Target, a DUF86 domain-containing protein from Acidobacteriota: MKKPNDVDRLHHILDAIAKLEKYLKDFDFQKFQSDELTIDAVVRNVEIIGEAITCLDRGLKAKYPKIEWQFATAMRNRLIHGYFDVDAKIVWNTTQNDLPRLKAEVKEILEDLS

Starting design, an 83-residue minibinder: SSRKATRAEKLAALRSERMQSLVAQASPEIRDLYGRLVRALEDDASADTVLAIADEMIAAIEKSDQLEIHSLIPYVDYVKDNL

Modelled complex:
């Protein structure tokens, strides 16, 4: 199987975001923080997003300096290092406040590359 | 990238539009810690000094009942991860 290129990685990001939107439909924070299975599924997909961003070409990322690439990398690192003690508030805020912006930004990049 | 961020890059993250918007909504304690963190990086303080301020800031954020303020933590983590 061929190693993913940047276009493949950008689609992986969108696929992970789409899964999160589905998993969290009709959730509020109170429901989320008490749902361990959903938290685990969300954490996994946030990690997938961060890994894909880490692997994106530096030249590509340099073309989009307004995108906060470092946020996704830092989030992934926190989740890997702190898996025993995942802060549901941080994970929730990422899904509600940061991922919708990233989704739009990734779609813009894919349009530019097409 | 596996390369550690430069001091300038760490400062840019802390000064981003989103970071500043969140800090403006934060408690006076968190805003003071943010200022101390920025100043420590501007002054090229030791990694231990920066880490101590960052850890204190994260602890203060974790006590906050404002859900949005917890989004500051990944920005502070970015600084910590690159000391």

The site on the target is mostly helical. It combines nonpolar side chains (F29, F71, I90) with polar ones (Q70, N93) and charges of both signs (E68, R78, D87, K89, D98). The binder meets it mainly through helix 5, with a salt bridge from R18 in helix 2. All structures and binding outcomes here are computed predictions, and none has been measured.

## Design 1: L67→S

Problem: What happens when L67, in binder helix 5, shrinks to serine?

Solution: The design is a poorer predicted binder and is not kept. Leucine packs against target F29 and K89, while its backbone hydrogen-bonds to target N93. Serine yields no reliable model of the complex, perhaps because it is too small and polar to cover that patch.

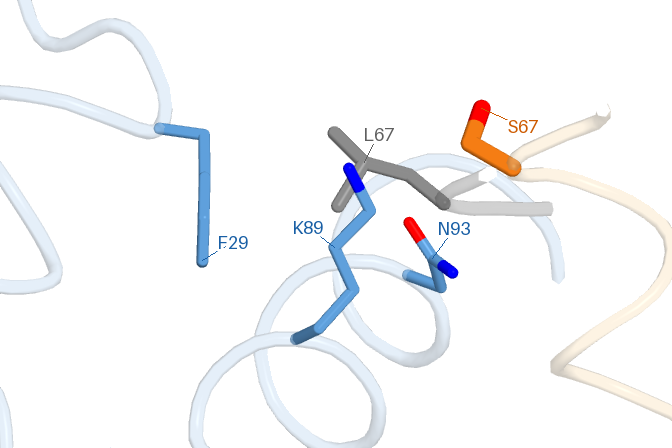
L67→S near target F29, K89 and N93, with the old side chain in gray, the new one in orange and target residues in blue. Dashes in these pictures mark polar contacts in a single prediction; the text counts only contacts that most of the models share.

## Design 2: A13→S and H70→F

Problem: How does the binder fare with A13→S in helix 1 and H70→F in helix 5?

Solution: The pair is predicted to be advantageous and becomes the running best. Alanine only grazes target Q70, whereas serine hydrogen-bonds to it. Histidine packs on target K89 alone, and the more hydrophobic phenylalanine also reaches I90 and N93. Binder S71 gains a hydrogen bond to target D98, while binder L67 loses its backbone bond to N93. Either substitution, or both, could account for the gain.

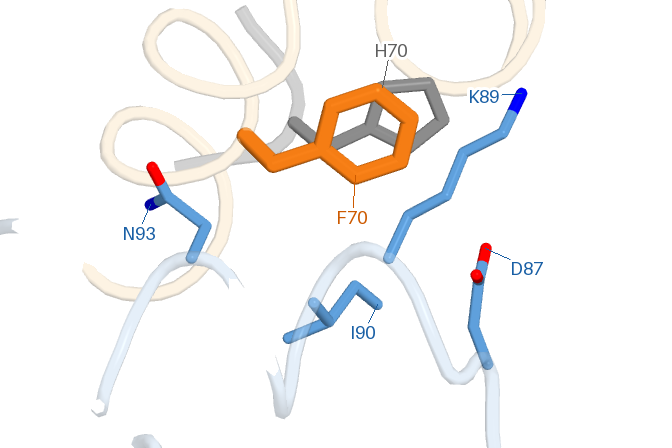
H70→F beside target D87, K89, I90 and N93.

## Design 3: F70→Y

Problem: What does adding a hydroxyl to binder F70 do?

Solution: Tyrosine is predicted to be tolerated, with no real gain, so phenylalanine stays. Both rings pack against target K89, I90 and N93, suggesting that the ring does the work and the hydroxyl adds little.

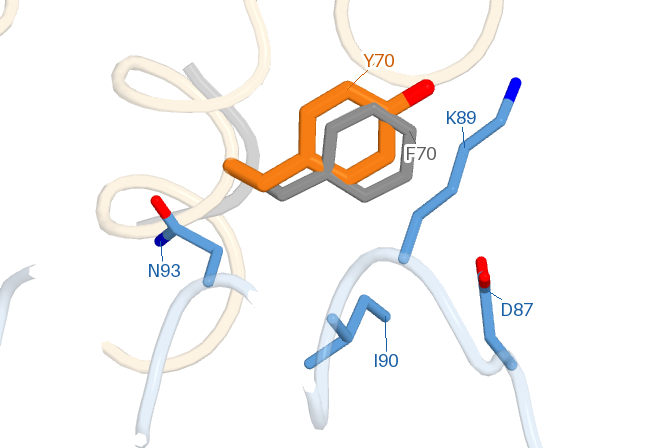
F70→Y beside target D87, K89, I90 and N93.

## Design 4: R18→S and L67→Y

Problem: What follows from combining R18→S in binder helix 2 with L67→Y in helix 5?

Solution: This is a far poorer predicted binder, and both substitutions are dropped. In the running best, R18 forms a salt bridge with target D98 and packs on target R101 despite their shared charge, while L67 rests on target F29 and K89. The variant cannot be placed with confidence. Serine cannot supply the salt bridge and tyrosine may be too bulky, but their effects cannot be separated.

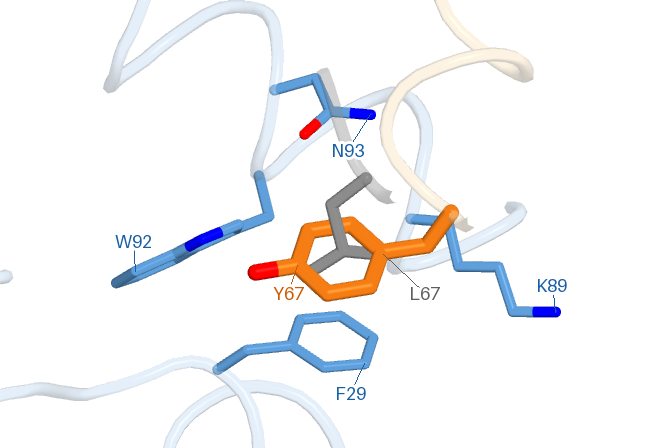
L67→Y near target F29, K89, W92 and N93.

## Design 5: S71→N

Problem: How does asparagine compare with serine at position 71 of binder helix 5?

Solution: The substitution is predicted to be damaging, and serine stays. Its small hydroxyl hydrogen-bonds to both target N93 and D98. Asparagine leaves the bound arrangement uncertain. It can form hydrogen bonds too, but its longer side chain may not fit the same spacing.

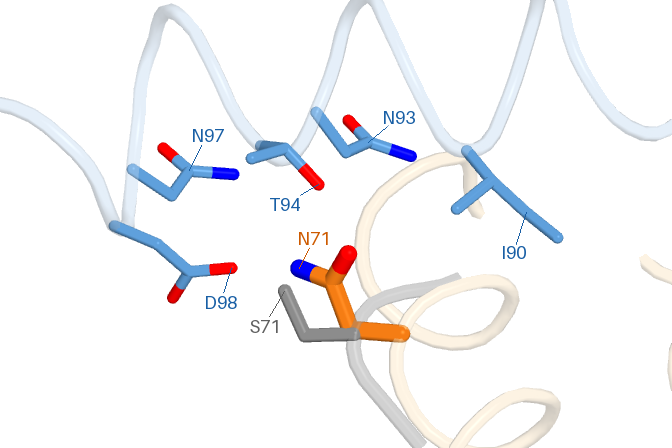
S71→N among target I90, N93, T94, N97 and D98.

## Design 6: E68→N

Problem: What if the binder's own E68, in helix 5, becomes asparagine?

Solution: The result is a far better predicted binder and the new running best. Both side chains only brush target N93 and N97, so the contacts do not explain the gain. Removing a negative charge from the neighborhood of target D98 is one possible reason.

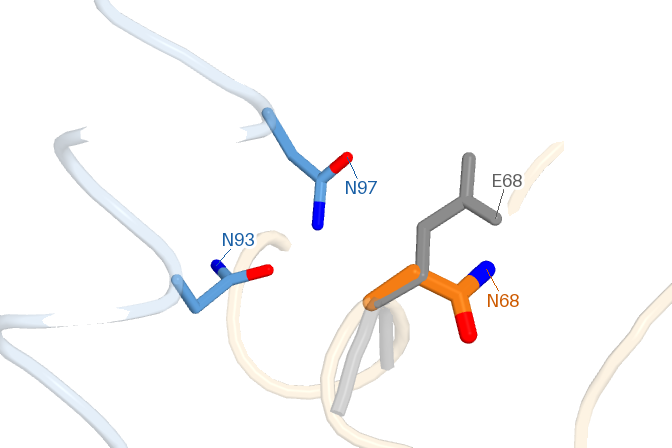
Binder E68→N next to target N93 and N97.

## Design 7: S2→E

Problem: How does glutamate fare at position 2, in the binder's N-terminal loop?

Solution: Predicted binding is essentially unchanged, so serine remains. Serine has no consistent contact, and glutamate just skims target T54 and R58. Elsewhere, binder P74 gains packing on target M75 and binder D81 a hydrogen bond to target N77, without evident benefit.

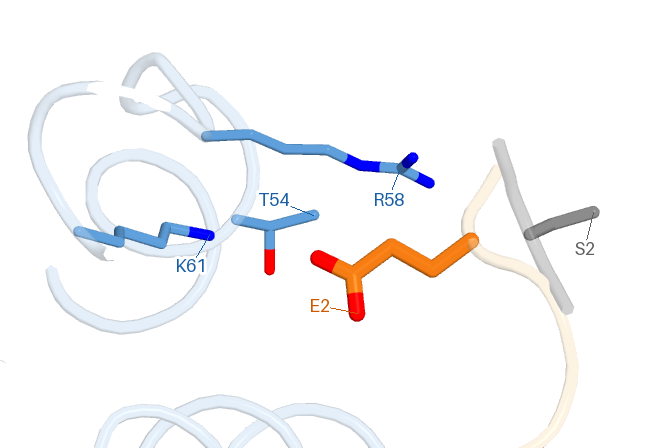
S2→E near target T54, R58 and K61.

## Design 8: Y78→F

Problem: What happens when Y78, in binder helix 5, loses its hydroxyl?

Solution: The loss is predicted to be severely damaging, and tyrosine is retained. Either ring packs on target Q70, but with phenylalanine, binder Y75 no longer packs on target F71. The hydroxyl may help seat this stretch of helix, although no hydrogen bond from it to the target is evident.

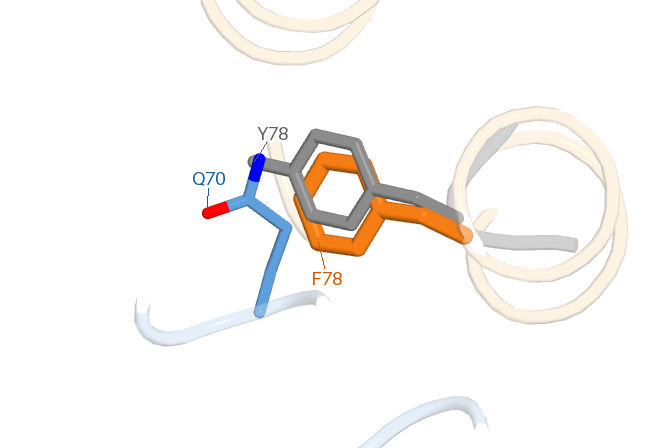
Y78→F against target Q70.

## Design 9: F70→L

Problem: How does leucine compare with the ring of binder F70?

Solution: Leucine makes a poorer predicted binder and is set aside. It still packs on target K89, I90 and N93, but binder L67 trades target F29 for N93, and the backbone of binder S64 gains a hydrogen bond to K89. A flat ring may cover this surface more fully and hold its neighbors in better positions.

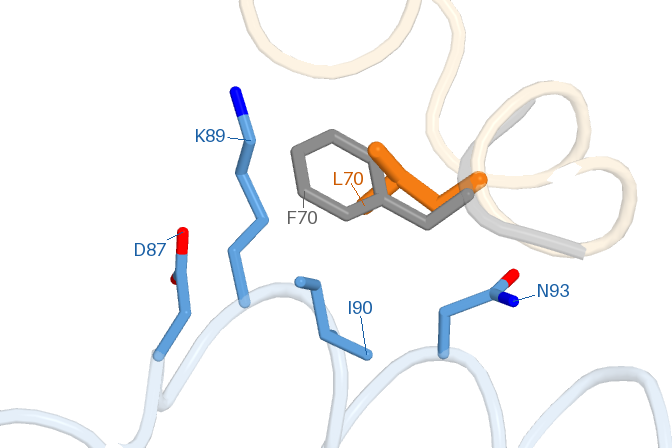
F70→L beside target D87, K89, I90 and N93.

## Design 10: E62→K

Problem: What does reversing the charge of E62, in binder helix 4, do?

Solution: The reversal is predicted to be advantageous, and this design becomes the running best. Glutamate forms a salt bridge with target R78 but also lies near the negative target D87. Lysine gives up the bridge and sits near the like charge of R78, yet ends the repulsion with D87. Binder S13 also gains packing on target Q70, and binder D81 a hydrogen bond to target N77. Together, these changes may outweigh the lost bridge.

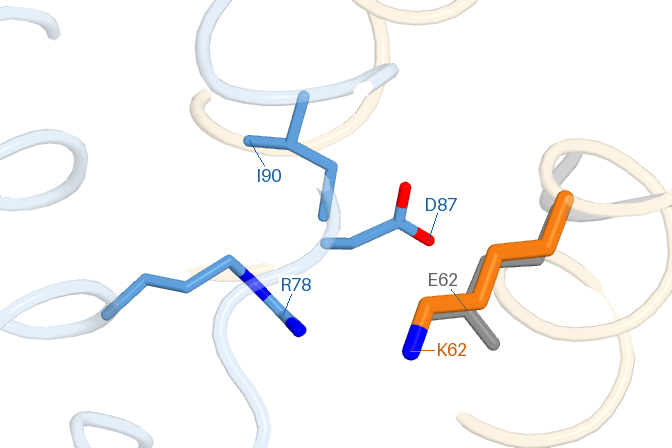
E62→K near target R78, D87 and I90.

## Design 11: S2→E with K62

Problem: How does S2→E fare now that the binder carries K62?

Solution: It is again predicted to be tolerated, without improving on the running best, and is left out. Where serine has no lasting contact, glutamate lightly touches target T54 and K61. Such glancing contacts seem to count for little.

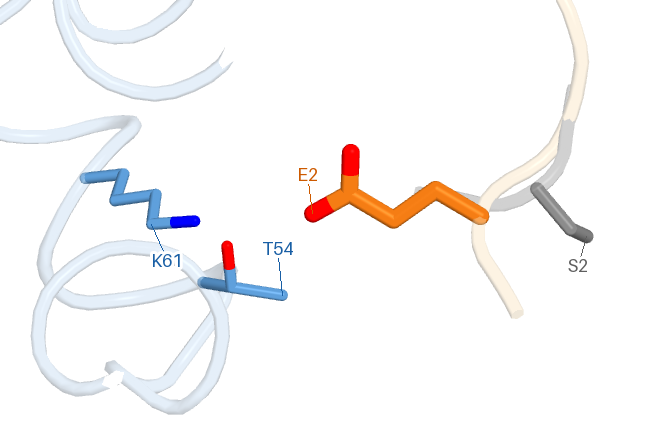
S2→E near target T54 and K61.

## Design 12: P74→I

Problem: What happens when isoleucine replaces P74 within binder helix 5?

Solution: The design is a much poorer predicted binder, so proline stays. Proline packs against target F71, while isoleucine gives no dependable bound structure. Both are nonpolar, which suggests that proline's compact ring, or the bend it can give a helix, matters here.

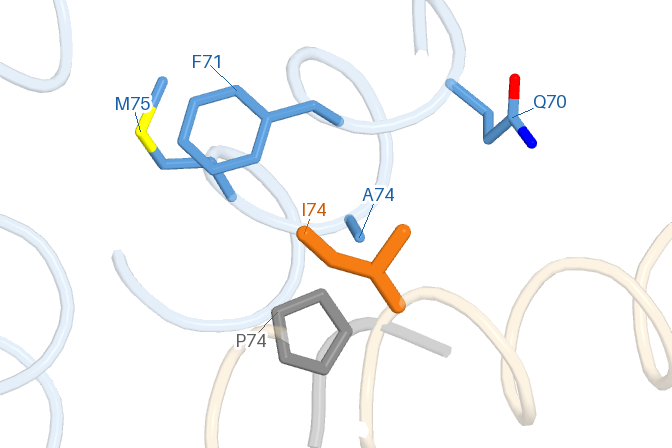
P74→I near target Q70, F71, A74 and M75.

## Design 13: R3→P

Problem: What is the effect of proline in place of R3, in the binder's N-terminal loop?

Solution: It is predicted to be damaging and is not carried forward. Arginine has no stable contact in the running best, and proline only grazes target R58. Binder P74 gains packing on target A74, but binder S13 stops packing on target Q70 and binder D81 loses its bond to target N77. A stiffer loop may shift how the binder sits.

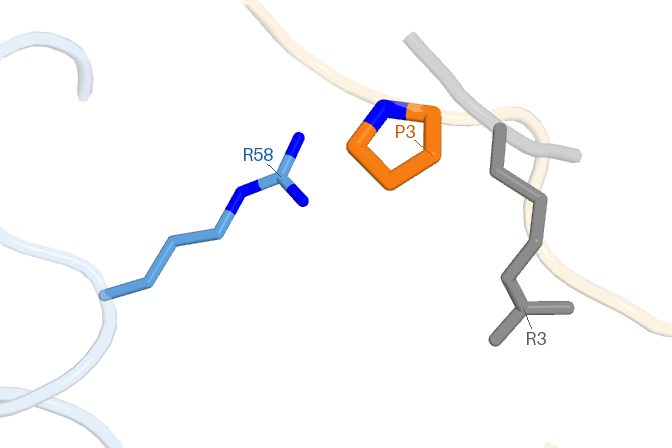
R3→P near target R58.

## Design 14: G35→R

Problem: What if G35, in binder helix 3, becomes arginine?

Solution: The design is neither a better nor a poorer predicted binder, and glycine remains. Neither residue keeps a contact with the target, which probably explains why so large a chemical change makes so little difference.

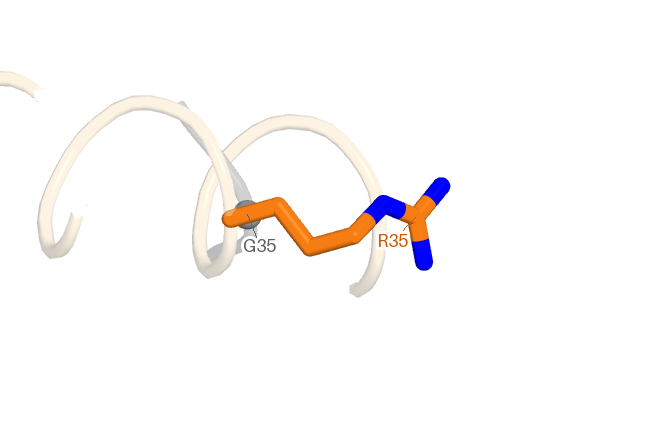
G35→R, with no target residue close enough to draw.

## Design 15: F70→I

Problem: How does isoleucine fare in place of binder F70?

Solution: Predicted binding is far poorer, and phenylalanine is kept. Isoleucine packs on the same target K89, I90 and N93, and binder S64 gains a backbone hydrogen bond to K89, so the contacts alone do not explain the drop. Like leucine, it lacks a flat ring, and its branch near the backbone may also suit the helix less well.

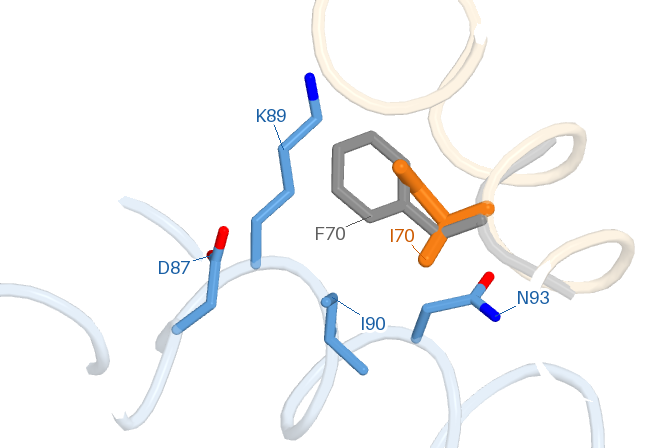
F70→I beside target D87, K89, I90 and N93.

## Design 16: I58→T

Problem: What does threonine do in place of I58, in binder helix 4?

Solution: The substitution is predicted to be highly damaging, so isoleucine stays. Both residues make only faint contact with target R78, leaving no explanation at the interface. Isoleucine may instead support the binder's own hydrophobic packing, which a smaller, polar residue would weaken.

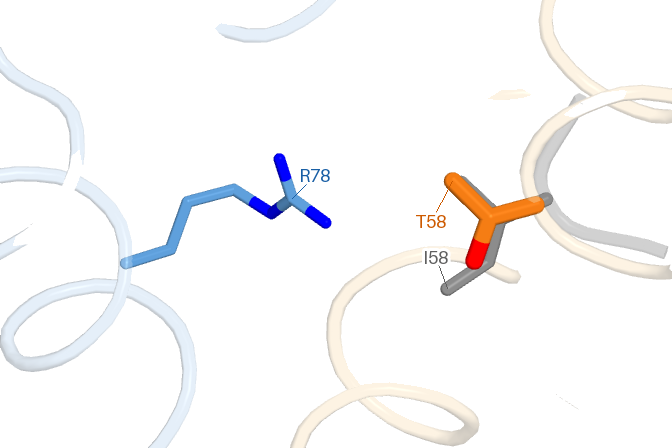
I58→T near target R78.

## What this target wants

The best design overall is design 10, carrying A13→S, E62→K, E68→N and H70→F. It is a far better predicted binder than the start, with a confidently modelled interface.

Final sequence: SSRKATRAEKLASLRSERMQSLVAQASPEIRDLYGRLVRALEDDASADTVLAIADEMIAAIKKSDQLNIFSLIPYVDYVKDNL

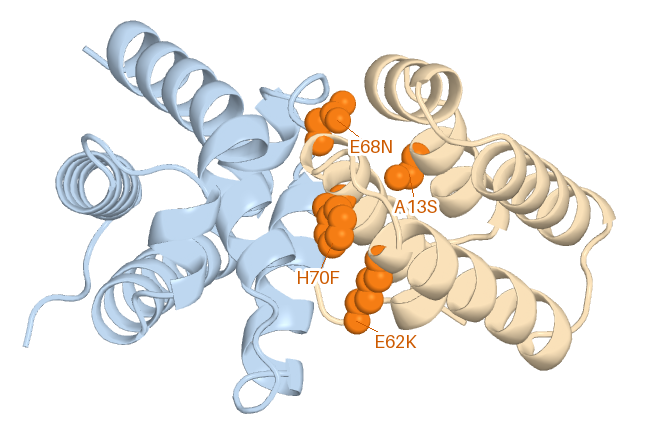
The final complex, with the target in pale blue, the binder in pale orange and side chains that differ from the start as orange spheres.

The predictions favor an interface carried by binder helix 5, with closely fitted side chains. They prefer leucine at 67 against target K89, phenylalanine or tyrosine at 70 over target K89, I90 and N93, and a small serine at 71 bonding to target N93 and D98. Proline suits position 74 against target F71, and tyrosine, with its hydroxyl, suits 78 against target Q70.

Other contacts persist without being tested individually. Binder I73 packs on target R78 and I90, binder Y75 meets target E68 and F71, and binder S16 hydrogen-bonds to target E68. Binder D77 and R18 form salt bridges with target R78 and D98, respectively. Binder S13, introduced as one of a pair, bonds to target Q70.

Around this core, the predictions favor asparagine over glutamate at binder position 68 and lysine over glutamate at 62, even at the cost of a salt bridge. They argue against serine at 67, leucine or isoleucine at 70, asparagine at 71, isoleucine at 74 and phenylalanine at 78. They also disfavor proline at 3 and threonine at 58, so a position that has little contact with the target is not necessarily free to change.